The target is a plasmid stabilization system protein from unclassified Planctomycetota, possibly a single domain of it.

Target sequence: MSELRLTDRALADLDEIARRSVREWSSRVAGEYLDDLNAALGRLEENPGLLRGHSDYSGRLQFYGVREHVLVCDVFDGRIFILTVWHGAMDIVGRLEKLEPQLVQEAELMARKLEKPL

Starting nanobody, numbered sequentially along the chain: EVQLVESGGGLVQPGGSLRLSCAASGFTFSFYNMAWFRQAPGKEREFVAESTRGGSTNYGASVVGRFTMSRDDSKNTVYLQMNSLRAEDTAVYYCAARVALASRTYYDYWGQGTLVTVSS

Co-folded model of the target and the binder:
Amino acid sequence: MSELRLTDRALADLDEIARRSVREWSSRVAGEYLDDLNAALGRLEENPGLLRGHSDYSGRLQFYGVREHVLVCDVFDGRIFILTVWHGAMDIVGRLEKLEPQLVQEAELMARKLEKPL
Amino acid sequence: EVQLVESGGGLVQPGGSLRLSCAASGFTFSFYNMAWFRQAPGKEREFVAESTRGGSTNYGASVVGRFTMSRDDSKNTVYLQMNSLRAEDTAVYYCAARVALASRTYYDYWGQGTLVTVSS
């Protein structure tokens, strides 16, 4: 079982998804979405092998689909880092061309904080 | 920007009561598990209580039966009612939040803390 962590960016993305779901549908529908995301994270903690590559992407990041969203993940130091959460219709390869170094840096900074708690 | 602001700390005599509040902003409050921790001088941070998104409340062994945690999602606020206070309850009390997802071992956000002193 791998330890799973969400970066600040991933948390902000989830908050935006939640706000949009409440605004467009209801608090109940937003809660059901959160429940599905929670179940997906639980499955990943039990089996990181469920993470997938992307056909047009040759980097180290891995992906997992949940409903209409994609979890963008990095795996290192025995942990799964959820870097960001994107809508499945987004141009994942195009966005990674610009954002991947920053996403990886955010995960590495988080990993250092976990090793040196204050 | 996320903020957790504790209030209600102070000086109280042993056996007394005190109610702490934590006002939260900058995130979708109803999707978070909320918690209280405390840290006495020279000691490690200790879990006090957690109120989960699903409505469960869990307490640390040292405070069960004496402390009651509650939350009010309409005010983005959690409370800690502390009764039968003892000298060993003297500590800085911190509010903490974690998104109610599979990340289960740490809290994502922390307040600055409020000091509670139990002294005669």

All structures and binding effects described here are computational predictions, not measurements.

## Variant 1: positions 31, 101 and 103

The swaps are F31->T in CDR1 and L101->W and S103->V in CDR3. The starting nanobody, the first parent, has no reliable pose, so its contacts are unknown. The variant is predicted to destabilize the complex. It also lacks a reliable pose, leaving the loss unexplained.

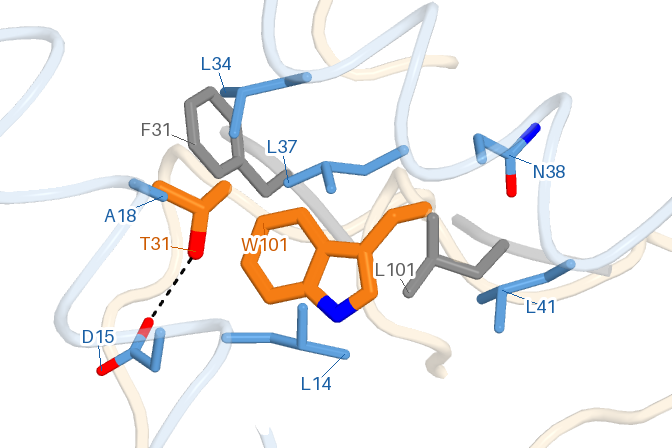
L101->W and F31->T near target L14, L34 and N38, with old side chains gray, new ones orange and target residues blue. Throughout, dashed lines are the polar contacts of just the one model drawn; a bond that most other predictions lack is treated as absent in the text.

## Variant 2: positions 53 and 103

R53->K in CDR2 accompanies S103->R, both at positions without known contacts. Predicted stability hardly changes, and the parent stays. Binder K53 rests against target L34, while R103 forms salt bridges with target E45 and E46. The charges match, but exposed ion pairs may barely repay the cost of shedding water.

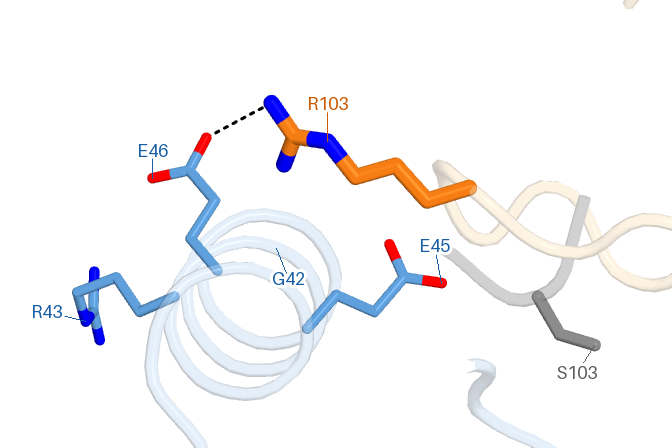
S103->R near target E45 and E46, with the parent overlaid on the new pose.

## Variant 3: positions 105, 106 and 108

T105->Q, Y106->H and D108->S alter CDR3 residues with no established partners. The complex is predicted to be about as stable as before. Its pose remains uncertain, and the swaps are dropped.

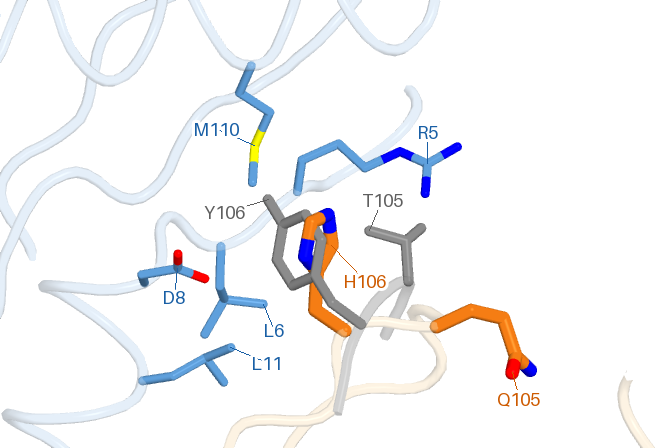
Y106->H and T105->Q near target R5, L6 and L11, with the parent overlaid on the new pose.

## Variant 4: positions 31, 102 and 106

F31->M, A102->L and Y106->L put aliphatic side chains at three positions whose contacts are unknown. Together they are predicted to destabilize the complex. No dependable pose emerges to show why.

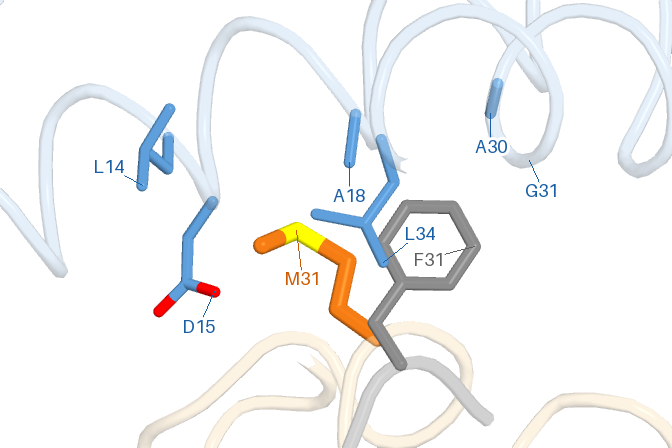
F31->M near target L14, A18 and L34.

## Variant 5: positions 31 and 103

F31->S trades a ring for a small polar group, and S103->R adds a charge, again without known parent contacts. Destabilization is predicted. The binding mode is unresolved, so the salt bridges of variant 2 cannot be assumed here.

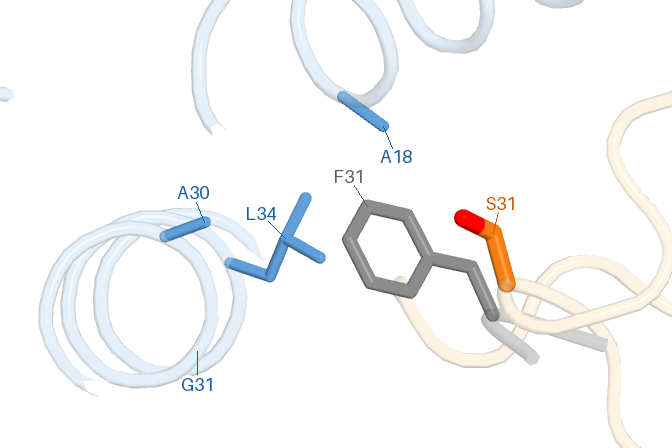
F31->S near target A18, G31 and L34.

## Variant 6: position 104

R104->G removes a long, charged CDR3 side chain with no assigned partner. The predicted effect is neutral, and the parent is retained. Binder G104 only grazes target E45, and the arginine appears dispensable in this background.

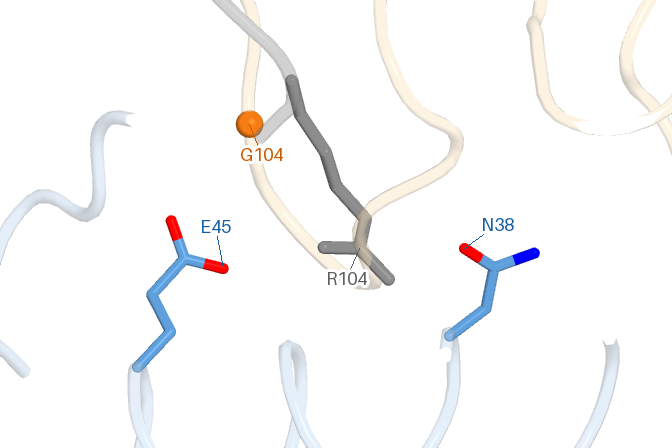
R104->G near target N38 and E45.

## Variant 7: positions 27 and 106

F27->P in CDR1 and Y106->W in CDR3 replace two aromatics of unknown role. The pair is predicted to destabilize the complex. Proline restricts the backbone and tryptophan adds bulk, but without a trustworthy pose neither can be blamed.

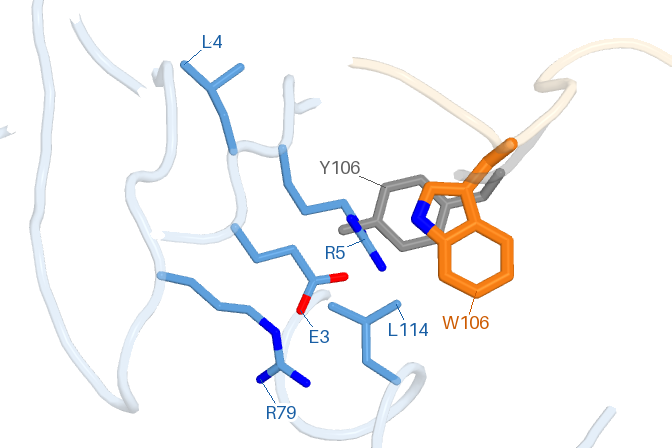
Y106->W near target L4, R5 and L114.

## Variant 8: positions 31 and 101

F31->I and L101->N change two hydrophobic residues whose contacts are undefined. This variant is predicted to stabilize the complex and becomes the parent. Binder I31 lies against target A18 and L34, and N101 against target L41. Isoleucine plausibly suits this nonpolar helical surface, although the two swaps' contributions cannot be separated.

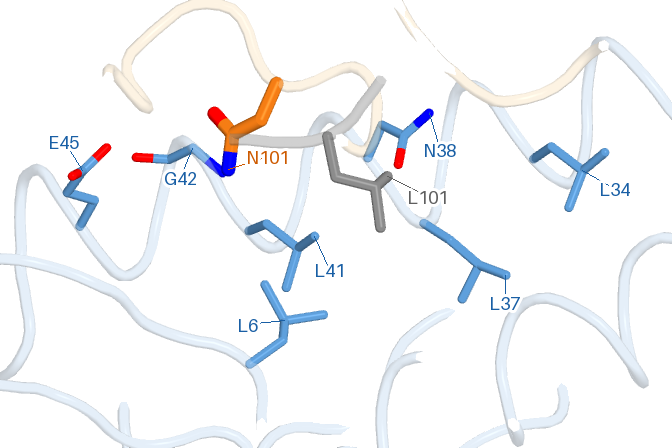
L101->N near target N38, L41 and G42.

## Variant 9: positions 32 and 100

The swaps are Y32->S and A100->M. In the parent, Y32 hydrogen-bonds to target D15, and the A100 backbone to target N38. The prediction is a destabilized complex.

Binder M100 reaches target L14, L34, L37, N38 and L41, but S32 has no lasting contact. Binder T28 now bonds to D15, and the backbones of N101 and A102 to N38. Meanwhile, N101 leaves L41 and binder R104 loses its backbone bond to target E45. The rearrangement may cost more than the added hydrophobic packing returns.

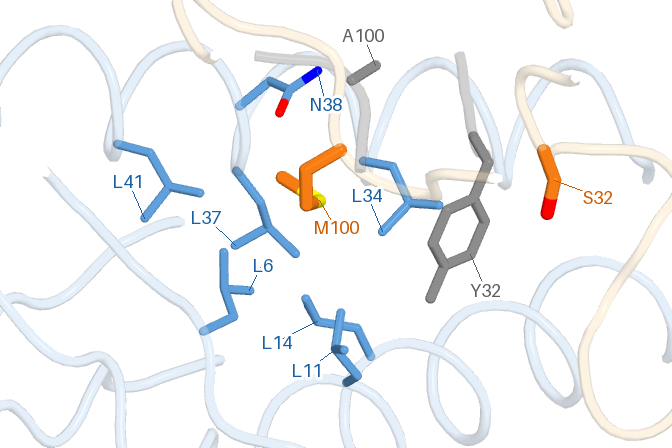
A100->M and Y32->S near target L14, L37, N38 and L41.

## Variant 10: positions 27, 99 and 108

F27->G, V99->A and D108->E replace residues that respectively brush target D15, pack against L14 and rest on L11. They are predicted to destabilize the complex severely, and the pose becomes unreliable. Lost hydrophobic bulk or a looser CDR1 could contribute, but no swap is tested alone.

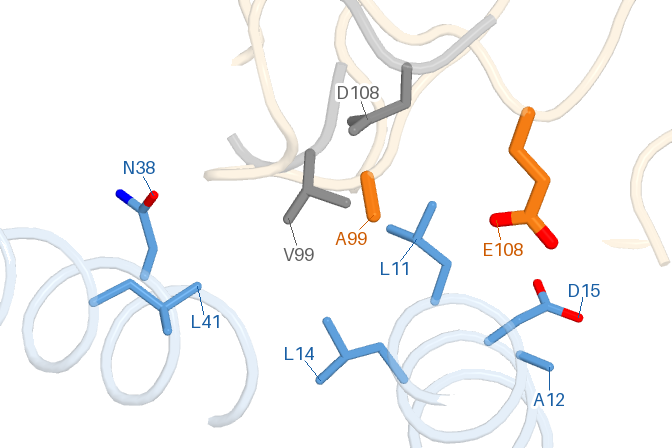
V99->A and D108->E near target L11, L14 and L41.

## Variant 11: positions 31, 32 and 104

This variant combines I31->F, Y32->F and R104->G. The parent's I31 touches target A18 and L34, and Y32 bonds to D15. Its R104 lies on target L6 and makes a backbone hydrogen bond to E45. Little change in stability is predicted, so the parent stands.

Binder F31 covers target L14, L34 and N38, while F32 skims L11 and G104 has no persistent partner. Binder T28 and S103 take over the bonds to D15 and E45, but V99, A100 and N101 each lose a contact. Gains and losses seem to cancel.

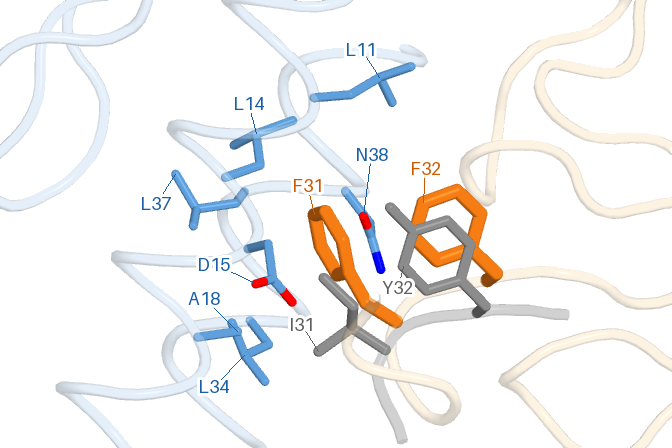
I31->F and Y32->F near target L11, L14, D15 and L34.

## Variant 12: position 108

D108->M replaces a CDR3 aspartate that sits against target L11. This one swap is predicted to destabilize the complex greatly, leaving no dependable pose. Methionine might seem the better neighbor for leucine, and the contacts do not explain the result. The aspartate may help shape the loop in this parent.

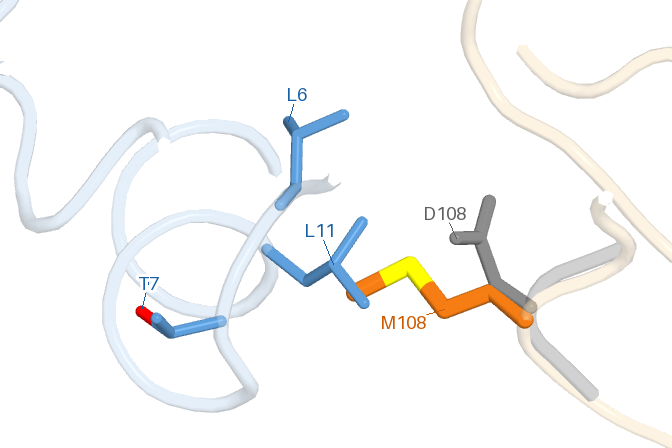
D108->M near target L6, T7 and L11, with the variant overlaid on the parent's pose.

## Variant 13: positions 31, 102 and 104

I31->F and R104->G now come with A102->G. In the parent, I31 contacts target A18 and L34, A102 has no regular partner, and R104 engages target L6 and E45. The combination is predicted to stabilize the complex strongly and becomes the parent.

Binder F31 spans target L14, A18, L34, L37 and N38, with a backbone hydrogen bond to N38. G102 lightly touches target G42, E45 and E46, and G104 keeps the backbone bond to E45. Binder R53 gains L34 packing and a bond to N38, while V99 shifts from target L14 to L6. A100 loses its bond to N38, and N101 its L41 contact.

The glycines may let CDR3 settle against the helix as the ring fills the hydrophobic patch. Variant 11 shares two of these swaps without a gain, suggesting that G102, the retained Y32 or both matter.

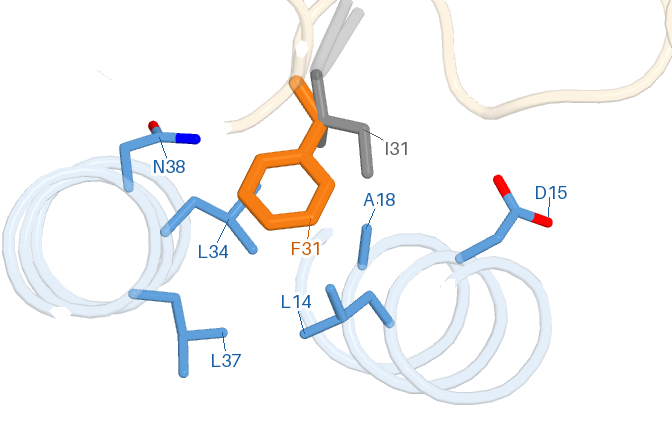
I31->F near target L14, A18, L34, L37 and N38.

## Variant 14: positions 31, 102 and 106

F31->W, G102->H and Y106->A alter the ring on the target's hydrophobic patch, the glycine beside target E45 and the tyrosine on target R5. A large destabilization is predicted.

Binder W31 reaches only target A18 and L34, while H102 meets E45 and A106 still touches R5. Binder S103 gains a backbone bond to E45, but R53 and N101 lose their bonds to N38, and V99 leaves L41. Extra bulk at 31 or 102 may push the loops out of position.

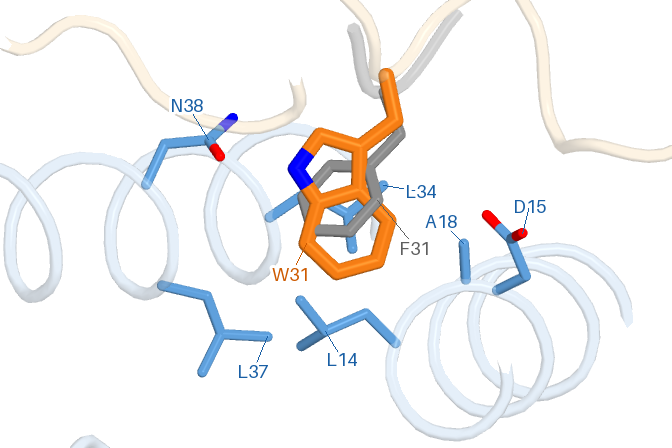
F31->W near target L14, A18, L34 and N38.

## Variant 15: positions 53 and 100

The swaps are R53->P and A100->I. Binder R53 packs against target G31 and L34, forms a salt bridge with D35, and hydrogen-bonds to N38 and the G31 backbone. Binder A100 touches target L41. The complex is predicted to be sharply destabilized, with no reliable pose. Proline cannot supply arginine's polar bonds, and isoleucine may crowd L41, so either could be responsible.

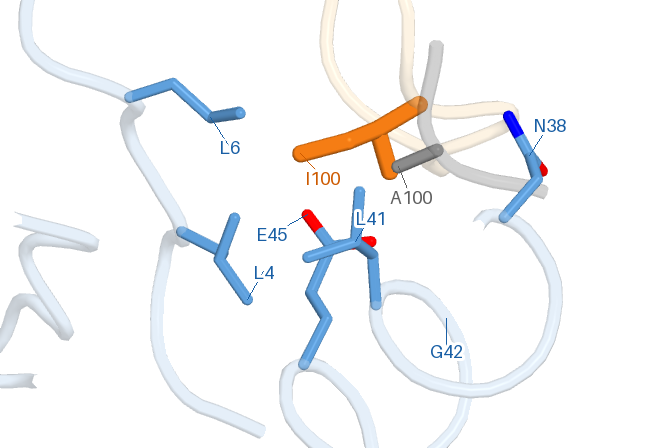
A100->I near target L6, N38 and L41.

## Variant 16: positions 32, 106 and 109

Y32->G, Y106->F and Y109->I replace three tyrosines. Binder Y32 grazes target L11, Y109 packs against it, and Y106 lies on target R5. These swaps are predicted to destabilize the complex markedly, and the pose is no longer defined. Losing two rings around L11 is a possible cause, though the missing hydroxyl at 106 may also count.

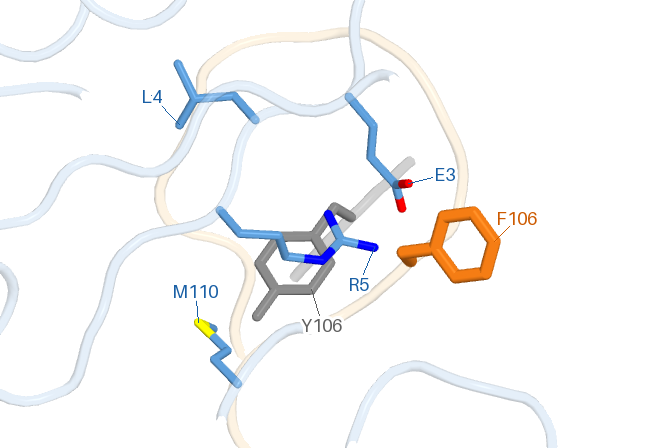
Y106->F near target L4, R5 and M110.

## Variant 17: position 103

S103->T adds a methyl group to a CDR3 residue that lightly touches target M1, E45 and E46. The swap is predicted to stabilize the complex and is kept. Binder T103 merely brushes E45, and N101 loses a backbone bond to target G42, so the contacts do not explain the gain. The branched side chain may steady a loop with glycines on either side.

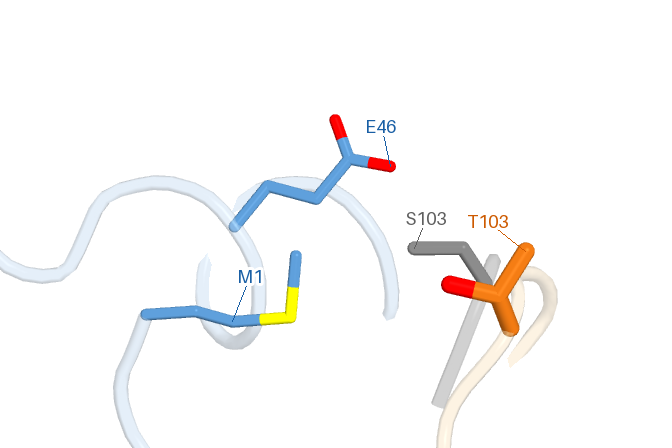
S103->T near target M1 and E46.

## What the target wants

Variant 17 is the best design, predicted to form a far more stable complex than the start, with a well-defined interface. It carries L101->N, A102->G, S103->T and R104->G, with position 31 back to phenylalanine.

Final sequence: EVQLVESGGGLVQPGGSLRLSCAASGFTFSFYNMAWFRQAPGKEREFVAESTRGGSTNYGASVVGRFTMSRDDSKNTVYLQMNSLRAEDTAVYYCAARVANGTGTYYDYWGQGTLVTVSS

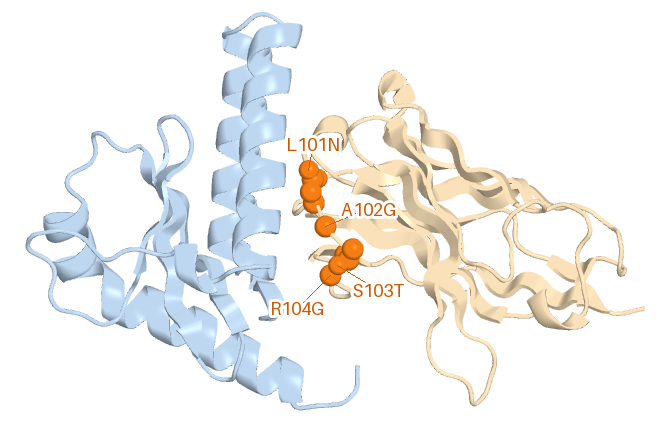
The final complex, with the target pale blue, the binder pale orange and side chains that differ from the start as orange spheres.

The predictions favor hydrophobic cover for the target's leucines. Binder F31 lies across target L14, A18, L34 and L37, V99 meets L6 and L41, and the small A100 also meets L41. Binder D108 and Y109 rest on target L11, and Y106 on R5.

Polar partners surround this core. Binder T28 hydrogen-bonds to target D15, while arginines at 53 and 98 pair with target D35 and E45. Target N38 bonds to binder R53 and the backbones of F31, V99 and N101. Near target E45, the predictions favor a compact glycine-threonine-glycine stretch at binder positions 102 to 104.

The clearest swap to avoid is D108->M. Tryptophan at 31, more bulk at 100 or 102, proline at 53 and loss of the ring at 27, 32 or 109 also accompany predicted destabilization, though only in combination with other swaps.